Q: The target is a bacterial HTH MerR-type domain-containing protein, and the binder is an 83-residue minibinder.

Target sequence: MRSQKREFTIGALSKYSGVNIETIRYYEKIKVMPSPPRSEGGYRLYNDSHRRRLSFIRRSRELGFSLEEIRGLLTLVDDKSYTCAQVENITVNHLNTTRRKIADLQKLEAVLDGMVSKCHGEHVPDCPVIDALSL

Starting design: GEEEEKRRLRRLLRRMSADIQRFNAEYREYLGDAYQIFLDFMDFYRDVMGDPNASLRDLEELVEYADMVMAHMQRSAFEALAQ

Predicted structure:
Amino acid sequence: MRSQKREFTIGALSKYSGVNIETIRYYEKIKVMPSPPRSEGGYRLYNDSHRRRLSFIRRSRELGFSLEEIRGLLTLVDDKSYTCAQVENITVNHLNTTRRKIADLQKLEAVLDGMVSKCHGEHVPDCPVIDALSL
Amino acid sequence: GEEEEKRRLRRLLRRMSADIQRFNAEYREYLGDAYQIFLDFMDFYRDVMGDPNASLRDLEELVEYADMVMAHMQRSAFEALAQ
């Protein structure tokens, strides 16, 4: 039995994925999305492989992976013999970046907490939080 | 050389990003769904511009992306104001 292959125009792919057309085209230009074949009418035809790859890129960006990290992961996934150790190396780097961001946010939390502690129920003109943000 | 061209493109990109950010600040309430393209662009802008090893091609492609983003935001705001 011949399998059914779904084909998507760029507009349909954009709608299903929630990724703007301009972003999809940018991914193609920077080579994280392969260029799709063209129809006889000249428009791009994407398949389920393109859709799955787009979802992978989007989810990876949502998790904070950099474009460089995503290229590394995609290269490994495209290689039919990649190992868990190779994926782990990229993931460890991302974990370290995430830990640095957490540390930075904790420092910010302490600063904000200090500002709030100085705001002792005074009316707005005497609030140190507003004063600090107004500079 | 290639390094001078990269510096030129980074200067251009900072100007383009400032224009995009200013447009967003002024016309935010008219962007509708186009606000998401602004957010996506700023995410990639920060990623690419924060990478000192970004290639000449990476910078060139980001310029093209920025052009498309600004055009989209402008179209959306103009259409909303015409209502």

How does this design sit on the target?

A: It uses its second and third helices. Every structure and binding effect described here is a prediction from computation, not an experimental result.

On binder helix 2, Ile37 rests against target Asn20 and Glu22, while Phe44 lies against target Tyr26, Tyr27 and Arg61. Binder Asp43 and Asp47 form salt bridges with that arginine. On binder helix 3, Tyr65 contacts target Glu22, Thr23 and Tyr26, Glu61 and Glu64 meet target Lys29, and Met68, His72 and Arg75 gather around target Glu22.

Q: The first step is Leu62→Val/Arg75→Ile in the binder. What happens?

A: The predicted effect is negative. Both sit on helix 3, where Leu62 only grazes target Tyr26 and Arg75 forms a salt bridge with target Glu22. Isoleucine cannot keep that charge pair, which may matter, but the variant has no reliable modelled placement, so its contacts are unknown.

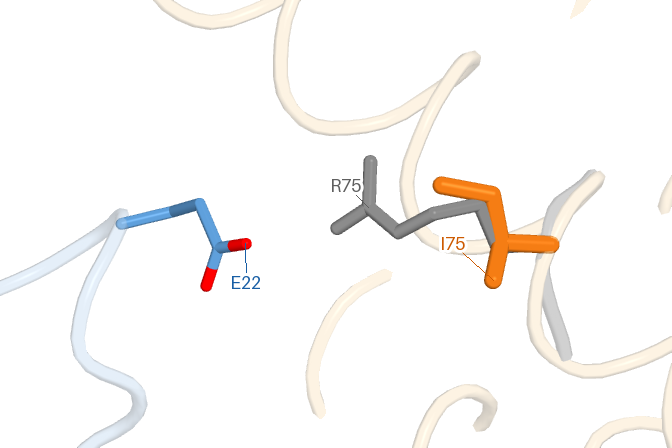
Arg75→Ile near target Glu22, overlaid on the earlier pose, with the old side chain gray, the new one orange and target residues blue. Only one of the repeated predictions is pictured each time, with dashes for its possible hydrogen bonds; a bond that most other predictions lack is treated as absent in the text.

Q: What about Asp40→His/Asp51→Ala/Arg57→Leu?

A: This is computed to be unfavorable against the start. Binder Asp51, in a loop, lies near target Glu68, and binder Arg57 near target Lys31, both like-charge pairings. Binder Asp40 lightly touches target Asn20 and Thr23. Removing repulsion might be expected to help, but no dependable pose emerges, and the contacts leave the result unexplained.

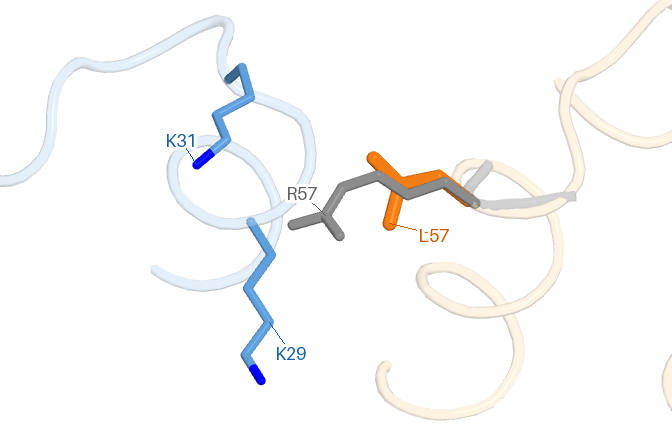
Arg57→Leu overlaid on the earlier pose, beside target Lys29 and Lys31.

Q: And Tyr65→Ile alone?

A: Its predicted effect is negative. The binder's tyrosine lies against target Glu22, Thr23 and Tyr26 and hydrogen-bonds to Thr23. The new arrangement is uncertain, but isoleucine has neither a broad ring nor a hydroxyl, so it probably cannot fill the same role.

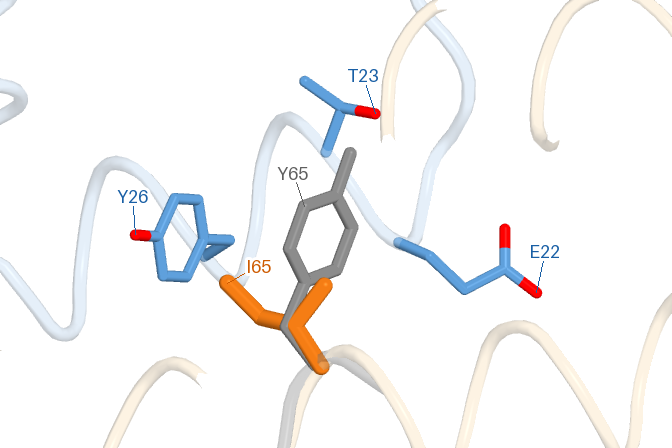
Tyr65→Ile on the earlier pose, with target Glu22, Thr23 and Tyr26.

Q: How does Asp51→His/Leu62→Tyr/Tyr65→Glu fare?

A: It is computed to be unfavorable, with no clear binding position. It removes the acid near target Glu68, enlarges the side chain beside target Tyr26 and replaces the ring near target Glu22 with a negative charge. Lost packing and repulsion are plausible causes, though no substitution is isolated.

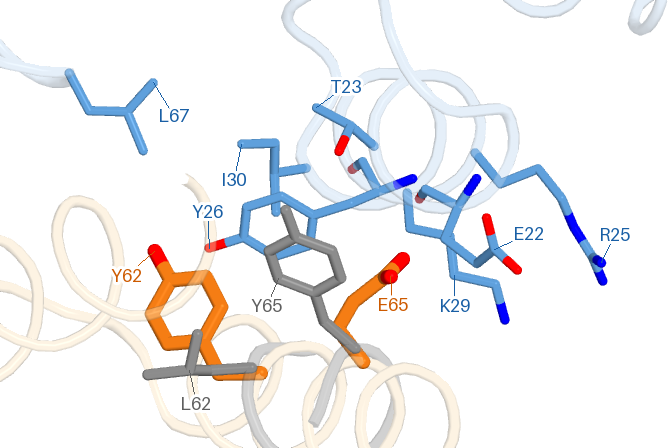
Tyr65→Glu/Leu62→Tyr on the earlier pose, with target residues including Glu22, Thr23 and Tyr26.

Q: What does Ile37→Val/Glu61→Asn/Tyr65→Asn do?

A: The predicted effect is negative, so the start remains the running best. Three packing side chains shrink: Ile37 against target Asn20 and Glu22, Glu61 against target Lys29 and Ile30, and Tyr65 around target Thr23. The variant cannot be placed with confidence, though losing the tyrosine could be enough to explain the decline.

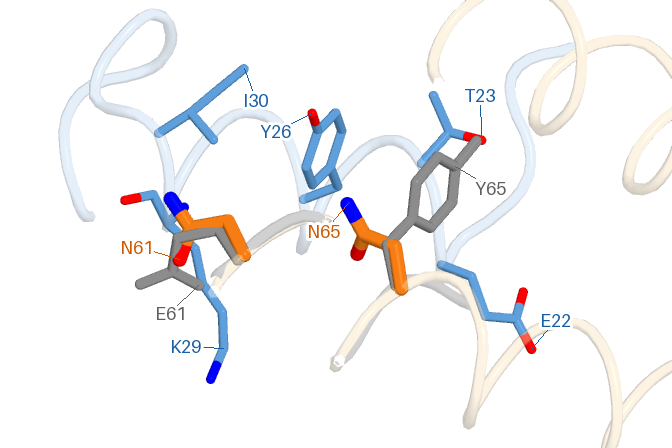
Tyr65→Asn/Glu61→Asn on the earlier pose, with target Glu22, Thr23, Tyr26, Lys29 and Ile30.

Q: What about Phe44→Ile?

A: That is computed to be strongly favorable and becomes the running best. Isoleucine keeps the packing against target Tyr26 and Tyr27 but gives up the ring's contact with target Arg61. Meanwhile, the backbone of binder Asp43 gains a hydrogen bond to that arginine, and binder Asp47 settles against target Arg61 and Leu67. The smaller hydrophobic side chain seems to let its neighbors fit more closely.

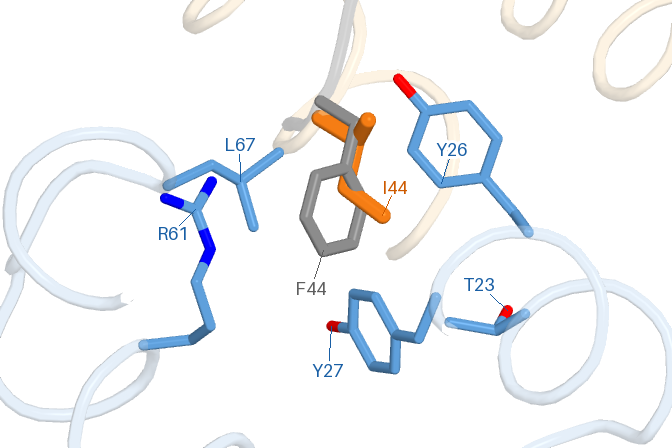
Phe44→Ile among target Thr23, Tyr26, Tyr27, Arg61 and Leu67.

Q: With Ile44 carried forward, how does Ile37→Phe/Arg57→Glu/Tyr65→Ser compare?

A: The predicted effect is strongly negative. The step adds bulk beside target Asn20 and Glu22, reverses a charge that brushes target Lys29, and removes the ring lying against target Tyr26. Without a trustworthy pose, their contributions stay unclear.

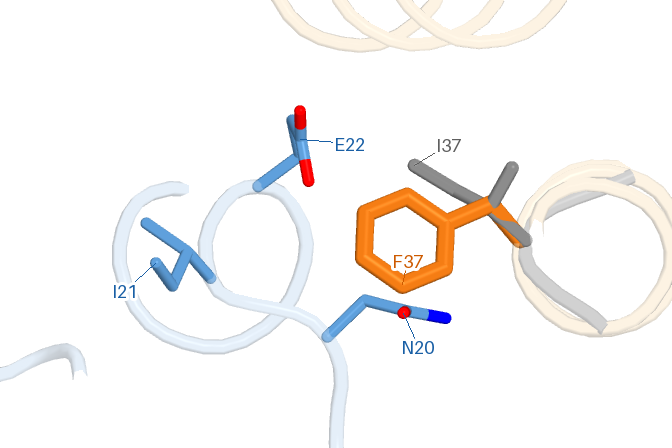
Ile37→Phe on the earlier pose, near target Asn20, Ile21 and Glu22.

Q: And Gln36→Ser/Asp40→Gln/Phe78→Ala?

A: This step is computed to be favorable, and all three substitutions join the running best. Binder Gln36 and Asp40 only skim the target, whereas Ser36 hydrogen-bonds to target Asn20. Gln40 lies against that asparagine and hydrogen-bonds to it, to target Thr23 and to the backbone of target Gly18 and Asn20. The backbone of binder Ile37 also bonds to target Asn20.

Glutamine reaches farther than aspartate and can donate hydrogen bonds as well as accept them, which probably suits this polar patch. Binder position 78 has no lasting target contact before or after, but credit belongs to the set.

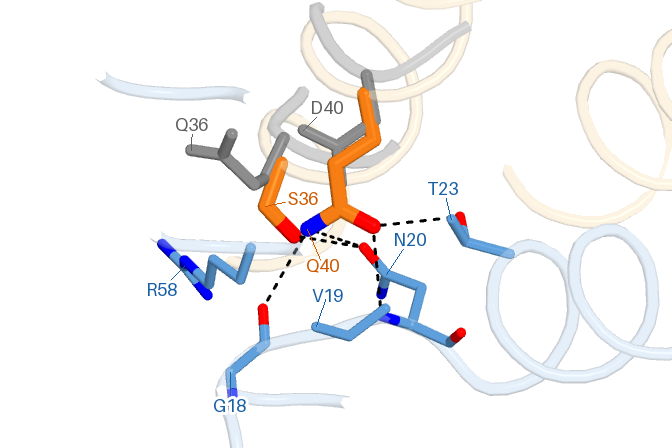
Asp40→Gln/Gln36→Ser with target Gly18, Val19, Asn20, Thr23 and Arg58.

Q: What does Ile37→Phe do by itself on that design?

A: Its predicted effect is negative. Phenylalanine still contacts target Asn20 and Glu22, but this position's backbone bond to Asn20 disappears, and binder His72 loses its hydrogen bond and packing with target Glu22. The ring may shift the binder, at a cost that new contacts with target Asn20 and Tyr26 do not repay.

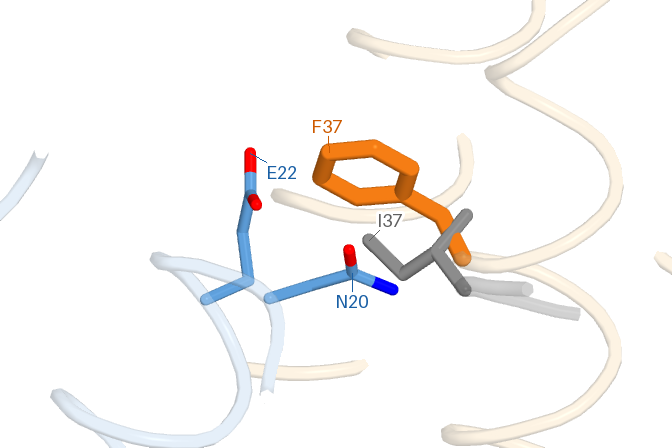
Ile37→Phe beside target Asn20 and Glu22.

Q: How about Asp43→Tyr?

A: It is computed to be unfavorable. Tyrosine leans on target Arg61 and hydrogen-bonds to the backbone of target Arg61 and Gly64, but the salt bridge is gone. Binder Asp47 also loses packing with that arginine, as does binder Glu61 with target Tyr26. A small acid appears to suit this spot better.

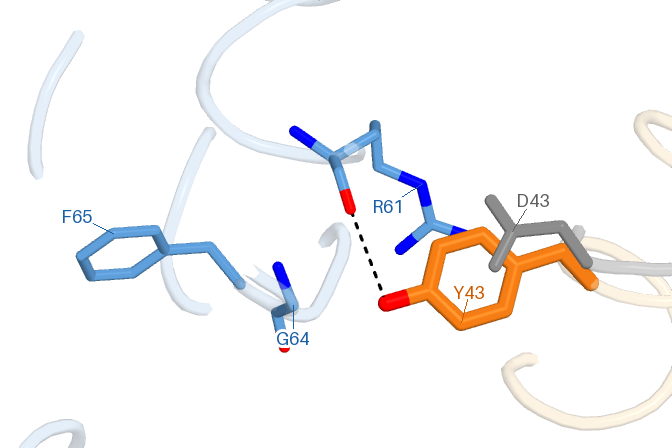
Asp43→Tyr with target Arg61, Gly64 and Phe65.

Q: What comes of Ile44→Glu/Glu64→Asp?

A: The predicted effect is negative, and large. Binder Glu44 still touches target Tyr26 and Tyr27, adding a hydrogen bond to Tyr27 and a salt bridge to target Arg61. However, binder Asp43 loses its own bridge to that arginine, binder Gln40 and Asp47 lose some packing, and the shorter Asp64 no longer pairs with target Lys29. Drawing a charge out of water into an aromatic patch may cost more than its new bonds return.

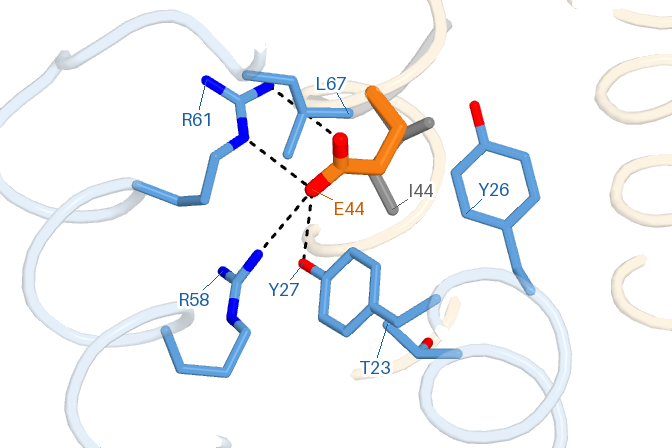
Ile44→Glu among target residues including Tyr26, Tyr27 and Arg61.

Q: And Asp47→Ser/Glu61→Asp/Tyr65→Asn?

A: Together they are computed to be highly unfavorable, and the pose is unresolved. Binder Asp47 contacts target Arg61, Ser66 and Leu67, pairing with the arginine's charge and bonding to the leucine's backbone. Serine cannot supply that charge. The other substitutions shorten side chains that meet target Tyr26, so several losses may add up.

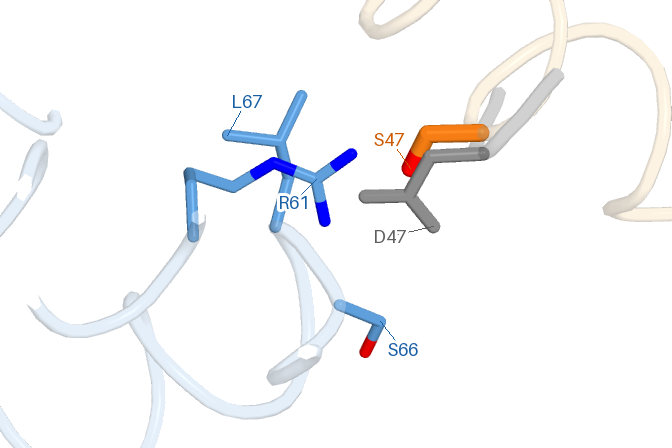
Asp47→Ser near target Arg61, Ser66 and Leu67.

Q: What about Glu64→Gln/Tyr65→Gln?

A: Here the predicted effect is strongly negative. The amides remove both the charge paired with target Lys29 and the ring against target Glu22, Thr23 and Tyr26. No reliable new contacts can be read, but the result fits the idea that hydrogen-bonding ability alone cannot replace binder Tyr65.

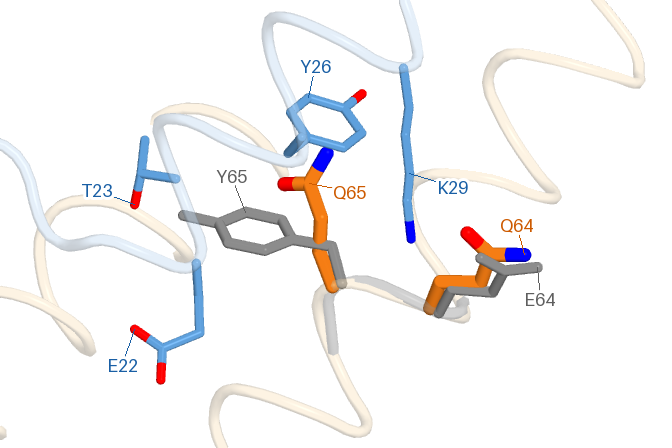
Tyr65→Gln/Glu64→Gln on the earlier pose, with target Glu22, Thr23, Tyr26 and Lys29.

Q: How does Asp43→Val/Leu62→Val turn out?

A: It is computed to be unfavorable by a wide margin. Binder Val43 hardly reaches target Arg61, losing the salt bridge and backbone hydrogen bond, and binder Asp47 loses packing with target Leu67. Binder Val62 and Glu64 do gain packing, against target Tyr26 and Lys29 respectively. The missing acid is a plausible cause, although Val62 also appears in an earlier unfavorable step.

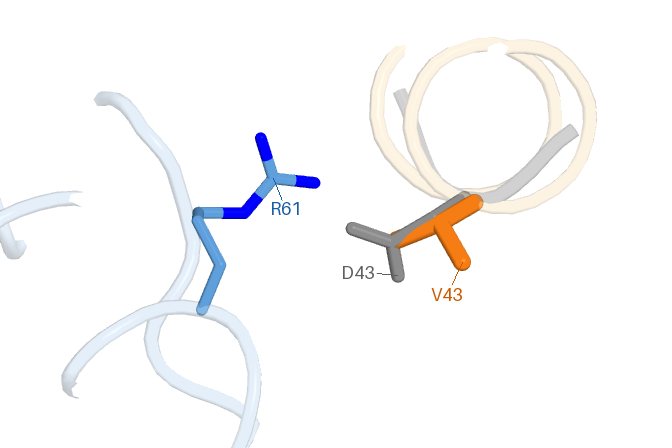
Asp43→Val beside target Arg61.

Q: And Leu62→Phe/Glu64→Asp?

A: The predicted effect is roughly neutral, and the running best stays. Binder Phe62 rests on target Tyr26, which leucine only grazes, while Asp64 loses the bridge to target Lys29 and binder Asp47 loses packing with target Leu67. Gains and losses may cancel, or all be small. Tolerance of Asp64 here suggests that Glu44 is the larger problem in Ile44→Glu/Glu64→Asp.

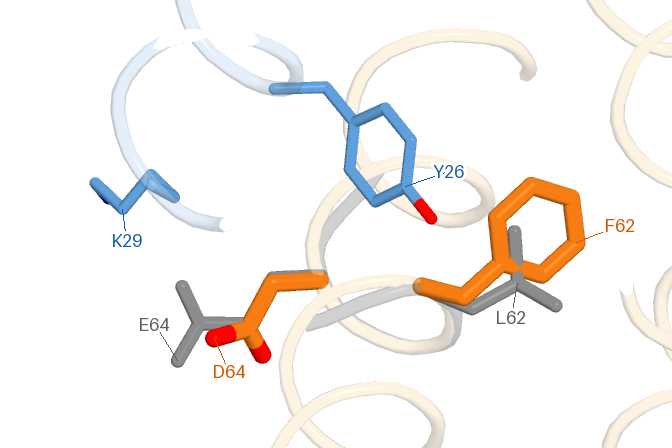
Leu62→Phe/Glu64→Asp with target Tyr26 and Lys29.

Q: What does Ile37→Ala/Glu61→Gly do?

A: The pair is computed to be favorable and is carried forward. Binder Ala37 keeps the backbone bond and packing with target Asn20 but leaves target Glu22. Gly61 gives up most of the glutamate's contact with target Tyr26, Lys29 and Ile30. In exchange, binder Arg57 lies against target Ile30 and Lys31, and the backbone of binder Asp58 bonds to target Tyr26. Less bulk may let the helices settle closer, though neither substitution is tested alone.

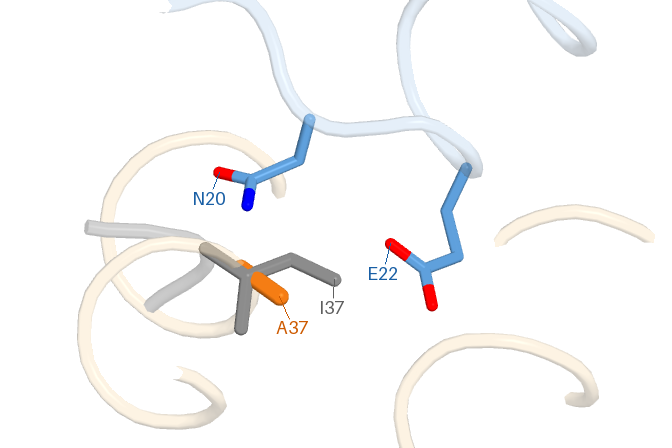
Ile37→Ala beside target Asn20 and Glu22.

Q: Which design ranks best overall?

A: The one carrying Gln36→Ser/Ile37→Ala/Asp40→Gln/Phe44→Ile/Glu61→Gly/Phe78→Ala. Its predicted binding is far better than the start's, and its interface is modelled with confidence.

Final design: GEEEEKRRLRRLLRRMSADIQRFNAEYREYLGDAYSAFLQFMDIYRDVMGDPNASLRDLEGLVEYADMVMAHMQRSAAEALAQ

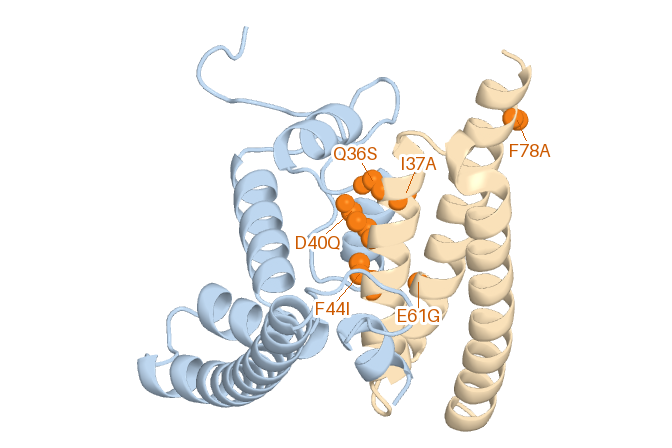
The whole final complex, with the target pale blue, the binder pale orange and side chains that differ from the start as orange spheres.

Q: What does this target want from a binder?

A: On binder helix 2, the predictions favor a compact hydrophobic side chain, isoleucine, at 44 against target Tyr26 and Tyr27, with aspartates at 43 and 47 for target Arg61. They also favor the neutral hydrogen-bonding pair Ser36 and Gln40 around target Asn20. On helix 3, they favor Tyr65 for its packing and its bond to target Thr23. Small residues at binder positions 37 and 61 are favored together. The evidence is most direct for positions 43, 44 and 65, each changed alone; the other preferences rest on combined steps.

The predictions argue against phenylalanine at binder position 37 or 44, probably against an acid at 44, and against giving up Asp43 or Tyr65.